A lysine projecting from a helix of the target, a NIPSNAP domain-containing protein from Actinomycetes, meets both chains of the starting antibody Fv. All structures and effects on binding described here come from a predictive model's assessment of the interface, not from measurement.

Target sequence: MIYELREYVAHDHTTDRVHDRFQKATIPLFERHGLELMGFWVDAGDPRRIVYLLRFEDEQAQRRAWEGFQKDPEWKDAKQTSETDGPIVAEMSSRNLLEVPYWPSSDTGGTR

Starting Fv: VH: EVKLLESGGGLVQPGGSQKLSCAASGFTFKDYYMSWVRQAPGKGLEWIGEIDPKHSRTNYTPSLKDKFIISRDNAKNTLYLQMSKVRSEDTALYYCARMFGSSFDYWGQGTTLTVSS VL: DIVMTQAAFSNPVTLGTSASISCRSSKSLVNEFLFDDLYWYLQKPGQSPQLLIYQASFRASGVPDRFSSSGSGTDFTLRISRVEAEDVGVYYCAQGVELPYTFGGGTKLEIK

Backbone model:
């Protein structure tokens, strides 16, 4: 398993459009293309910042999922429609994460 | 096998009009964005524009907007380029291309438009 | 418009040796998913262009692994590790990060 932690910061005036695009297009397209969404949050101290976590079987699956998503004509249309007045995401970051062998430690007693 | 076959080129006088066609086979044409790209003699490649699968959105290189109209007929698996008010600078080999995201993964052989005085 | 810059000619190469082709963009090609929307095409003599590399790192189907791409942001390099006679032609870089899509001027690979 590999996890990908992503963060987006909207422009001052585009936060609602970022959420609307995620809700109507991005999340359904993630499901179609195998980007398994493990969590989706807003930063408690910055309402323009969203954070989400993806899970993949391995790096190969991660590559195929992003490729399929990005080539989907429905994504291309959703991006163009939401960004008629310019980009709606100001900053973004991503990093891959691996599980540690000692967490969750309840797996050694794992019947709860 | 993916095949794209352009036709409709030839000799056109300045100020004239021409319509190019691209016959597609070997893939589900109605599911793909398509583009036209041209290459003037001895020059590089210039993207003309694109059209979405459902013929609801077109985008063009800004200097070619209003001169060139891209359309498609999904029942006939055919992409079109309507050109109007052509000039000598429009002399080029015109390629039909299938889009893969924002790349062009299959190209036809091209059809030549020659604009003479 | 994003300007893509290439030298018109590579240094002539001996068959079986390595060649490098450079491409520079006037603006970062990093998309909102943190991929570089940089593409490499080969136009062999008398032929249509063919896609070699998409998103600066992925080989298109059927492209030999002796072709690779490196770089990010604004500076990119296509590397050919064992040049063959069939590699002769003009190599174009292109960007897909914003409209209008634009190509470099092409770099001619020559065999000495």
């Amino acid at each position: 398993m590999i996890y990908e932690l992503r963060e987006y910061v909207a422009h001052d005036h585009t936060t609602d459009r970022v959420h609307d695009r995620f809700q109507k297009a991005t999340i359904p397209l993630f499901e179609r293309h195998g980007l398994e969404l493990m969590g989706f949050w807003v930063d408690a101290g910055d309402p323009r910042r969203i954070v989400y976590l993806l899970r993949f079987e391995d790096e190969q699956a991660q590559r195929r999922a992003w490729e399929g998503f990005q080539k989907d004509p429905e994504w291309k249309d959703a991006k163009q429609t939401s960004e008629t007045d310019g980009p709606i995401v100001a900053e973004m970051s991503s990093r891959n994460l691996l599980e540690v062998p000692y967490w969750p430690s309840s797996d050694t007693g794992g019947t709860r | 096998e993916v095949k794209l076959l352009e036709s409709g080129g030839g000799l056109v006088q300045p100020g004239g009009s021409q319509k190019l066609s691209c016959a597609a086979s070997g893939f589900t044409f109605k599911d793909y964005y398509m583009s036209w790209v041209r290459q003037a003699p001895g020059k590089g490649l210039e993207w003309i524009g694109e059209i979405d699968p459902k013929h609801s959105r077109t985008n063009y290189t800004p200097s070619l907007k209003d001169k060139f109209i891209i359309s498609r007929d999904n029942a006939k698996n055919t992409l079109y380029l309507q050109m109007s008010k052509v000039r000598s600078e429009d002399t080029a080999l015109y390629y039909c291309a299938r889009m893969f995201g924002s790349s062009f993964d299959y190209w036809g052989q091209g059809t030549t438009l020659t604009v003479s005085s | 418009d994003i300007v893509m810059t290439q030298a018109a000619f590579s240094n002539p190469v001996t068959l079986g040796t390595s060649a490098s082709i450079s491409c520079r963009s006037s603006k970062s090609l990093v998309n909102e998913f943190l991929f570089d929307d940089l593409y490499w095409y080969l136009q062999k003599p008398g032929q249509s262009p063919q896609l070699l590399i998409y998103q600066a790192s992925f080989r298109a189907s059927g492209v030999p692994d002796r072709f690779s791409s490196s770089g990010s942001g604004t500076d990119f390099t296509l590397r050919i590790s064992r040049v063959e006679a069939e590699d002769v032609g003009v190599y174009y870089c292109a960007q897909g990060v914003e409209l209008p899509y634009t190509f470099g001027g092409g770099t001619k690979l020559e065999i000495k």

Binder residues carry the prefix H: (heavy) or L: (light) and are numbered sequentially along each chain; target residues have no prefix. The lysine, K76, contacts H:Y33, H:E50 and L:Y101. Each trial mutates the parent, the best design so far, and its mutations are carried forward only where stated.

## Trial 1

The mutation R to K at position H:57 replaces a CDR-H2 arginine that forms a salt bridge with D77 and hydrogen bonds with Q80 and T81. The variant scores far below the parent, and the model cannot place it reliably. Lysine keeps the charge, so the broader hydrogen bonding of the guanidinium group probably matters.

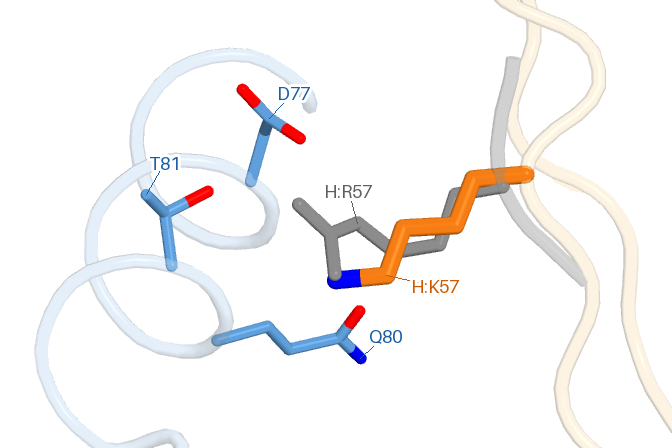
R to K at position H:57, overlaid on the parent's pose, with the old side chain gray, the new one orange and target residues D77, Q80 and T81 blue. Here and below, any dashes link polar atoms that lie close in one sampled model; some don't hold up in repeat predictions, and the text doesn't count them.

## Trial 2

M to E at position H:99 alters a CDR-H3 residue that grazes K76, while L to G at position L:34 removes a CDR-L1 side chain lying against M92, S93 and S94. The result is a predicted gain, and this design becomes the parent. H:E99 forms a salt bridge with K76, L:G34 only brushes M92, and L:F33 gains packing against R6. The new charge pair is a plausible cause, although neither mutation is isolated.

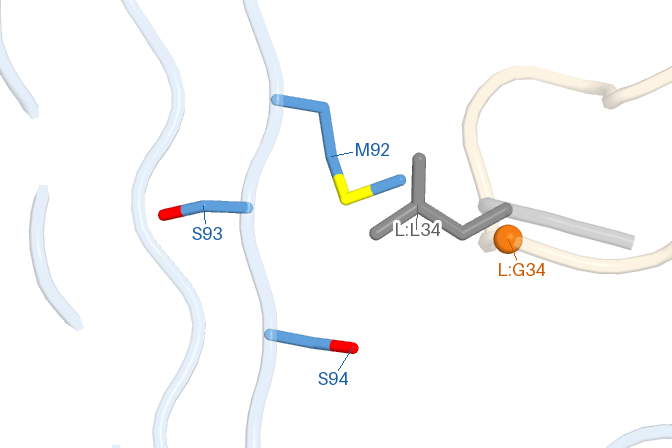
L to G at position L:34, with M92, S93 and S94.

## Trial 3

E to D at position L:32 accompanies Y to I at position L:54. The CDR-L1 glutamate pairs with R21 and K79 and rests against W75; the framework tyrosine leans on E67. The combination is computed to be strongly unfavorable, and no dependable pose emerges. Aspartate may be too short to reach both basic residues, but losing the tyrosine could also contribute.

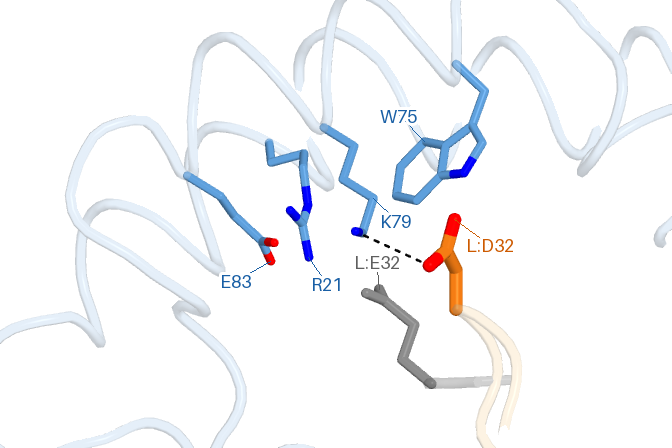
E to D at position L:32, with R21, W75, K79 and E83.

## Trial 4

F to H at position H:100 exchanges a CDR-H3 ring that rests against K71. The variant scores about level with the parent. The histidine lies against R64 instead, which suggests that the phenylalanine's contact with K71 is dispensable.

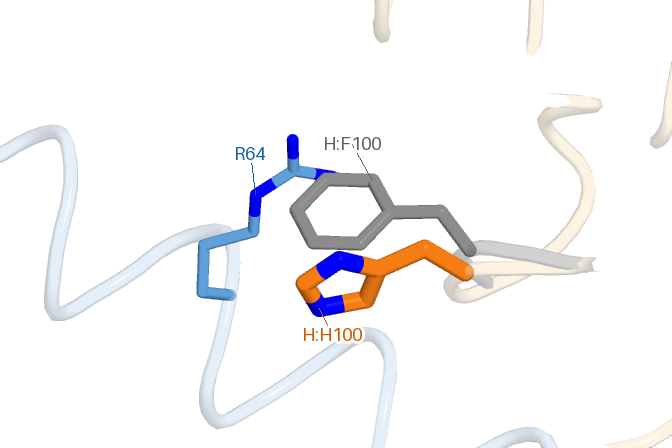
F to H at position H:100 near R64, with the parent overlaid on the new pose.

## Trial 5

S to E at position L:57 adds a charge at a CDR-L2 site with no consistent target contact. Predicted binding is essentially unchanged. L:Y54 gains a contact with K71, but the glutamate itself finds no partner, which probably explains the neutral result.

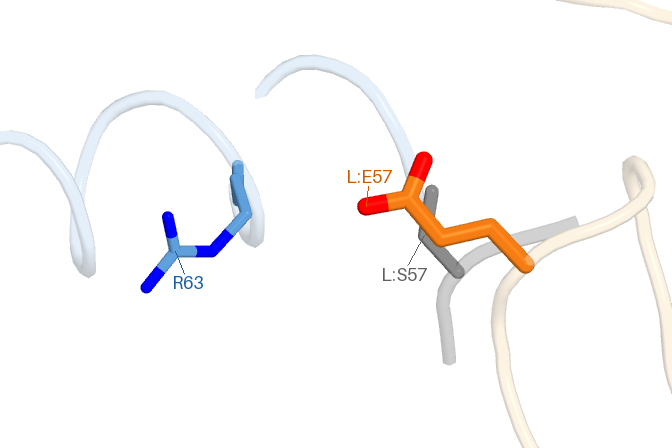
S to E at position L:57, with R63.

## Trial 6

H to R at position H:55 and S to G at position H:56 change two CDR-H2 residues that do not steadily engage the target. There is no clear predicted gain or loss. H:R55 pairs with D77 in a shifted pose, where H:Y33 and H:E50 move from K76 to K71 and H:E50 releases Q80. The new contacts may simply offset the lost ones.

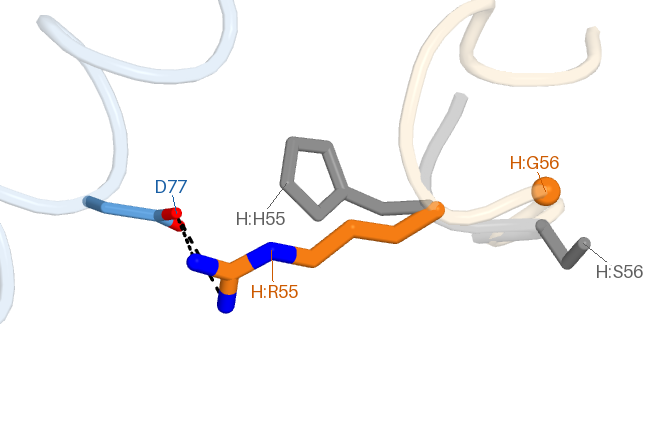
H to R at position H:55 and S to G at position H:56 near D77, with the parent overlaid on the new pose.

## Trial 7

F to D at position H:100 replaces the ring beside K71 with a short acid. The mutation is computed to be favorable and is carried forward. Aspartate still lies against K71 and adds a salt bridge to it, while L:F33 loses its packing against R6. Since histidine here is neutral in effect, charge complementarity is the likely benefit.

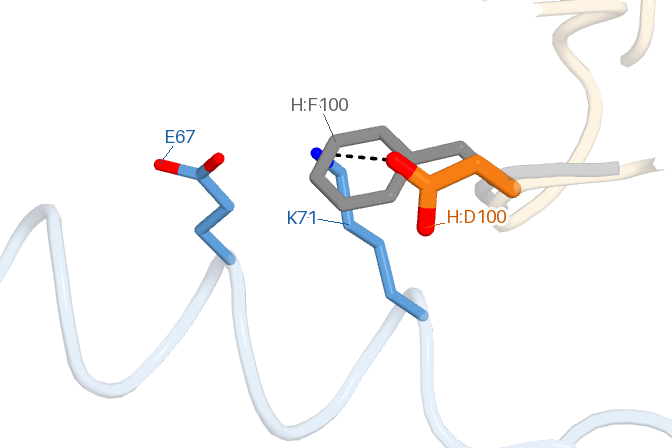
F to D at position H:100, with E67 and K71.

## Trial 8

This trial combines R to S at position H:57, F to V at position L:58 and Y to E at position L:101. The arginine engages D77, Q80 and T81, the phenylalanine covers R63, and the tyrosine hydrogen bonds to K76. A large predicted loss follows. The Fv adopts a different pose, with H:S57 and L:V58 disengaged and L:E101 just reaching K71. Removing several anchors together probably undermines the original arrangement.

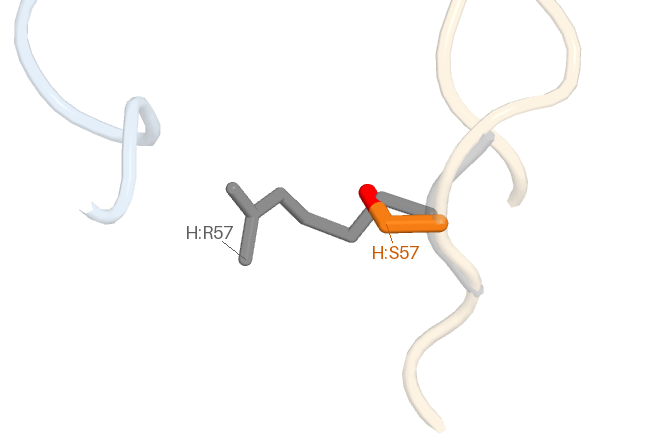
R to S at position H:57, with the parent overlaid on the new pose and no target residue near enough to draw.

## Trial 9

The mutations are Y to V at position H:33, G to L at position H:101 and Y to N at position L:54. H:Y33 sits against P73 and K76, H:G101 skims Q70, K71 and K76, and L:Y54 hydrogen bonds to E67. The design scores far below the parent, and its placement is uncertain. Leucine may crowd the target helices, or the two lost rings may be responsible.

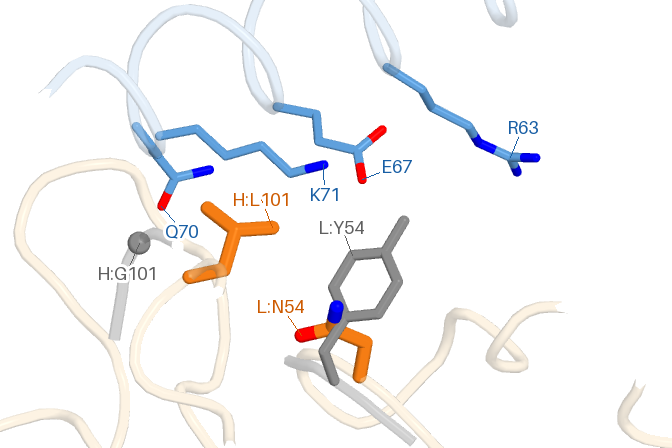
G to L at position H:101 and Y to N at position L:54, with R63, E67, Q70 and K71.

## Trial 10

R to K at position H:57 returns, with D to F at position H:100 and L to V at position L:29. The first two residues pair with D77 and K71, respectively; the leucine has no stable contact. The set is computed to be unfavorable. Both salt bridges vanish, H:F100 meets R64 and E67, and a pose shift takes H:Y33 and H:E50 from K76 to K71. The lost charge pairs are the likely cause, in line with trials 1 and 7.

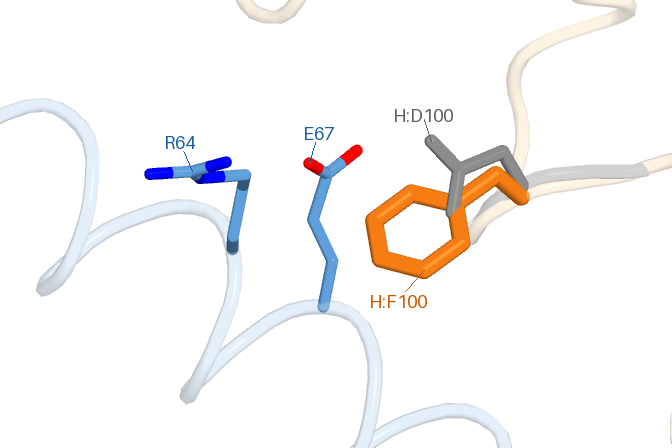
D to F at position H:100 near R64 and E67, with the parent overlaid on the new pose.

## Trial 11

G to S at position H:101 joins F to I at position L:33 and F to D at position L:58. The glycine skims Q70, K71 and K76, L:F33 nestles among W66, F69, Q70 and W75, and L:F58 covers R63. The variant scores about the same as the parent. H:S101 hydrogen bonds to the Q70 backbone and contacts K71, while L:I33 keeps its neighbors except W75. L:D58 leaves R63, and L:Y54 leaves E67. Small gains and losses may cancel.

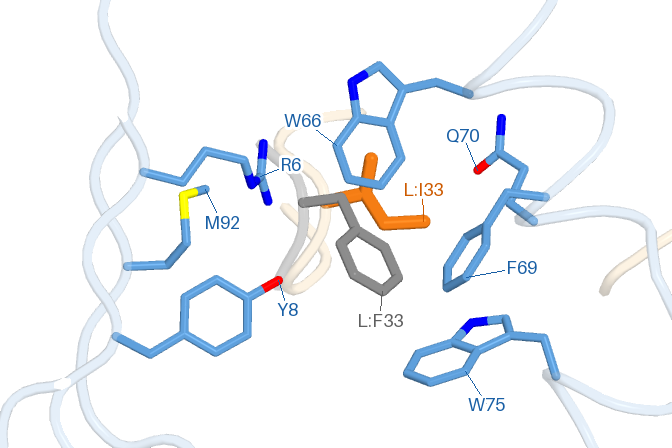
F to I at position L:33, with target residues including R6, W66, F69, Q70 and W75.

## Trial 12

Y to I at position H:33 alters the residue on P73 and K76, D to N at position H:100 the partner of K71, and F to V at position L:58 the ring on R63. The predicted loss is large. H:I33 and H:N100 keep their packing partners, but the K71 salt bridge and the R63 contact disappear. The missing charge probably contributes, though the contacts do not fully explain the size of the effect.

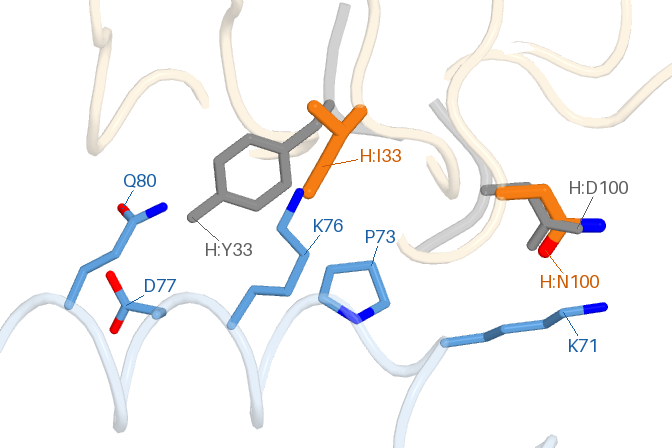
Y to I at position H:33 and D to N at position H:100, with K71, P73, K76, D77 and Q80.

## Trial 13

Here the mutations are R to H at position H:57, E to W at position L:32 and Q to H at position L:55. The arginine pairs with D77, the glutamate with R21 and K79, and the glutamine hydrogen bonds to Q70. The changes are computed to be highly unfavorable and yield no trustworthy complex. A bulky, uncharged tryptophan seems ill suited to R21 and K79, but its effect cannot be separated from the others.

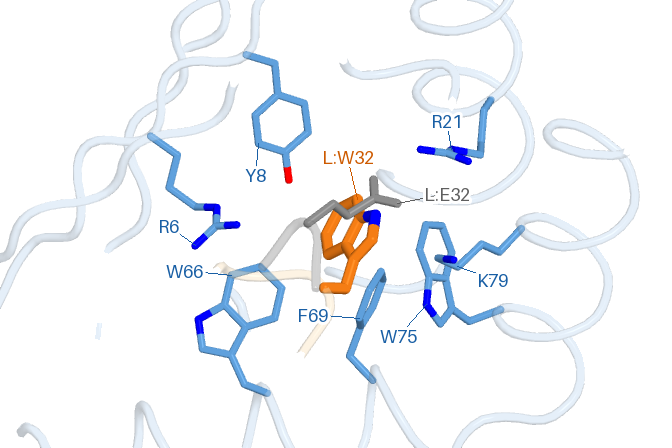
E to W at position L:32, with target residues including R6, R21, W75 and K79.

## Trial 14

P to R at position H:53 comes with V to L at position L:97 and E to H at position L:98. The proline lightly touches P73, and neither CDR-L3 residue has a persistent contact. The design scores above the parent and replaces it. H:R53 lies along P73 and takes over the D77 salt bridge from H:R57, while H:Y33 gains packing and a hydrogen bond with D77. This rearrangement may explain the gain, although the light-chain mutations, still without contacts, could act indirectly.

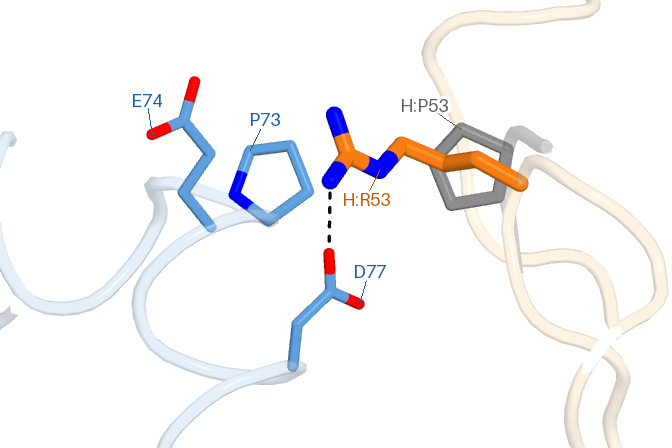
P to R at position H:53, with P73, E74 and D77.

## Trial 15

R to P at position H:53, R to K at position H:57 and D to H at position H:100 replace, in turn, the partners of P73 and D77, of Q80 and T81, and of K71. A large predicted loss results. H:K57 hydrogen bonds to Q80 and H:H100 to K71, but the salt bridges to D77 and K71 are gone. Hydrogen bonds apparently do not compensate for those charge pairs.

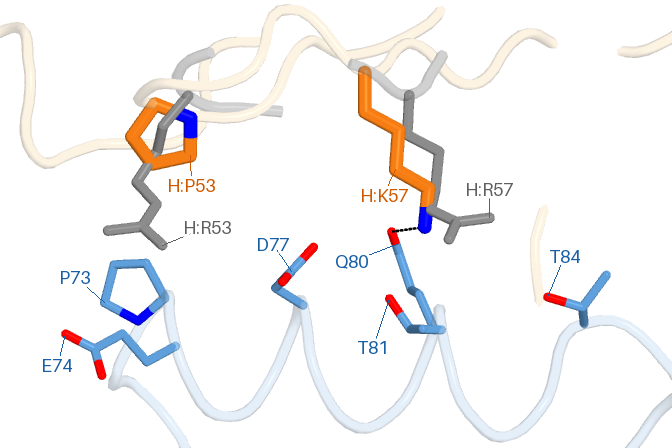
R to K at position H:57 and R to P at position H:53, with target residues including P73, D77, Q80 and T81.

## Trial 16

G to I at position L:34 and L to H at position L:99 change residues in marginal contact with M92 and Q80, respectively. This variant scores below the parent. L:I34 only brushes E4 and R6, L:H99 stays marginal, and H:E50 loses its hydrogen bond to Q80. That loss may matter, as may a stiffer CDR-L1, but the contacts leave the cause open.

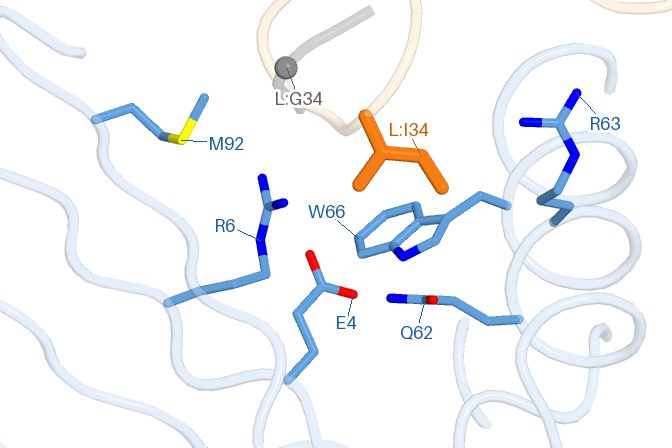
G to I at position L:34, with target residues including E4, R6 and M92.

## Trial 17

N to T at position H:59, D to Q at position H:100 and Q to N at position L:55 affect a hydrogen bond to Q80, the salt bridge to K71 and a hydrogen bond to Q70, respectively. The outcome is a predicted loss. All three interactions disappear, and new hydrogen bonds elsewhere, to K76, Y8 and K71, seem insufficient to replace them.

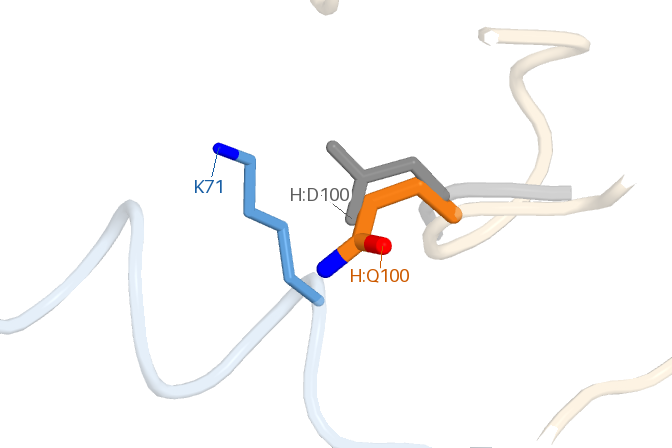
D to Q at position H:100, with K71.

## The final design and the target's preferences

The best design comes from trial 14, also carries the mutations of trials 2 and 7, and scores far above the start with a confidently predicted interface.

Final Fv: VH: EVKLLESGGGLVQPGGSQKLSCAASGFTFKDYYMSWVRQAPGKGLEWIGEIDRKHSRTNYTPSLKDKFIISRDNAKNTLYLQMSKVRSEDTALYYCAREDGSSFDYWGQGTTLTVSS VL: DIVMTQAAFSNPVTLGTSASISCRSSKSLVNEFGFDDLYWYLQKPGQSPQLLIYQASFRASGVPDRFSSSGSGTDFTLRISRVEAEDVGVYYCAQGLHLPYTFGGGTKLEIK

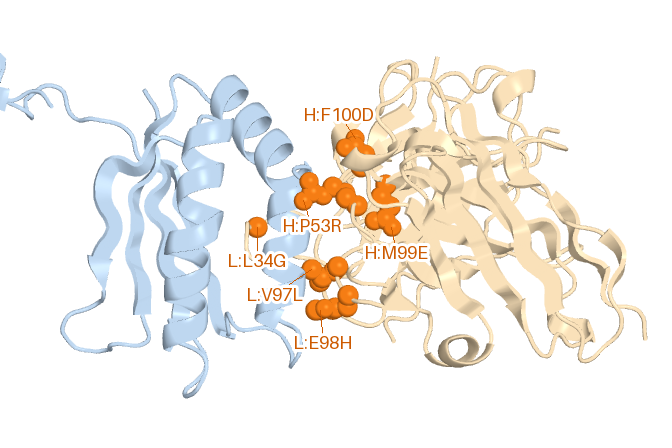
The final complex, with the target pale blue, the binder pale orange and side chains that differ from the start as orange spheres.

The predictions favor a binder that complements the charges along the target's helices: H:E50 and H:E99 for K76, H:D100 for K71, L:E32 for R21 and K79, and H:R53 for D77. Single mutations most directly support aspartate at H:100 and arginine at H:57, which contacts Q80 and T81 in the final model. Around these, H:Y33 covers P73, K76 and D77, L:F33 and L:F35 meet W66, and L:Y54 lies on E67. The amides of H:N59 and L:Q55 bond to Q80 and Q70, respectively. Position L:33 appears to accept a nonaromatic hydrophobic residue.

The predictions disfavor replacing H:R57, even with lysine, and neutralizing H:D100. On the weaker evidence of combined mutations, they also argue against changing L:E32, removing the ring of H:Y33 or L:Y54, and placing bulky side chains at H:101 or L:34.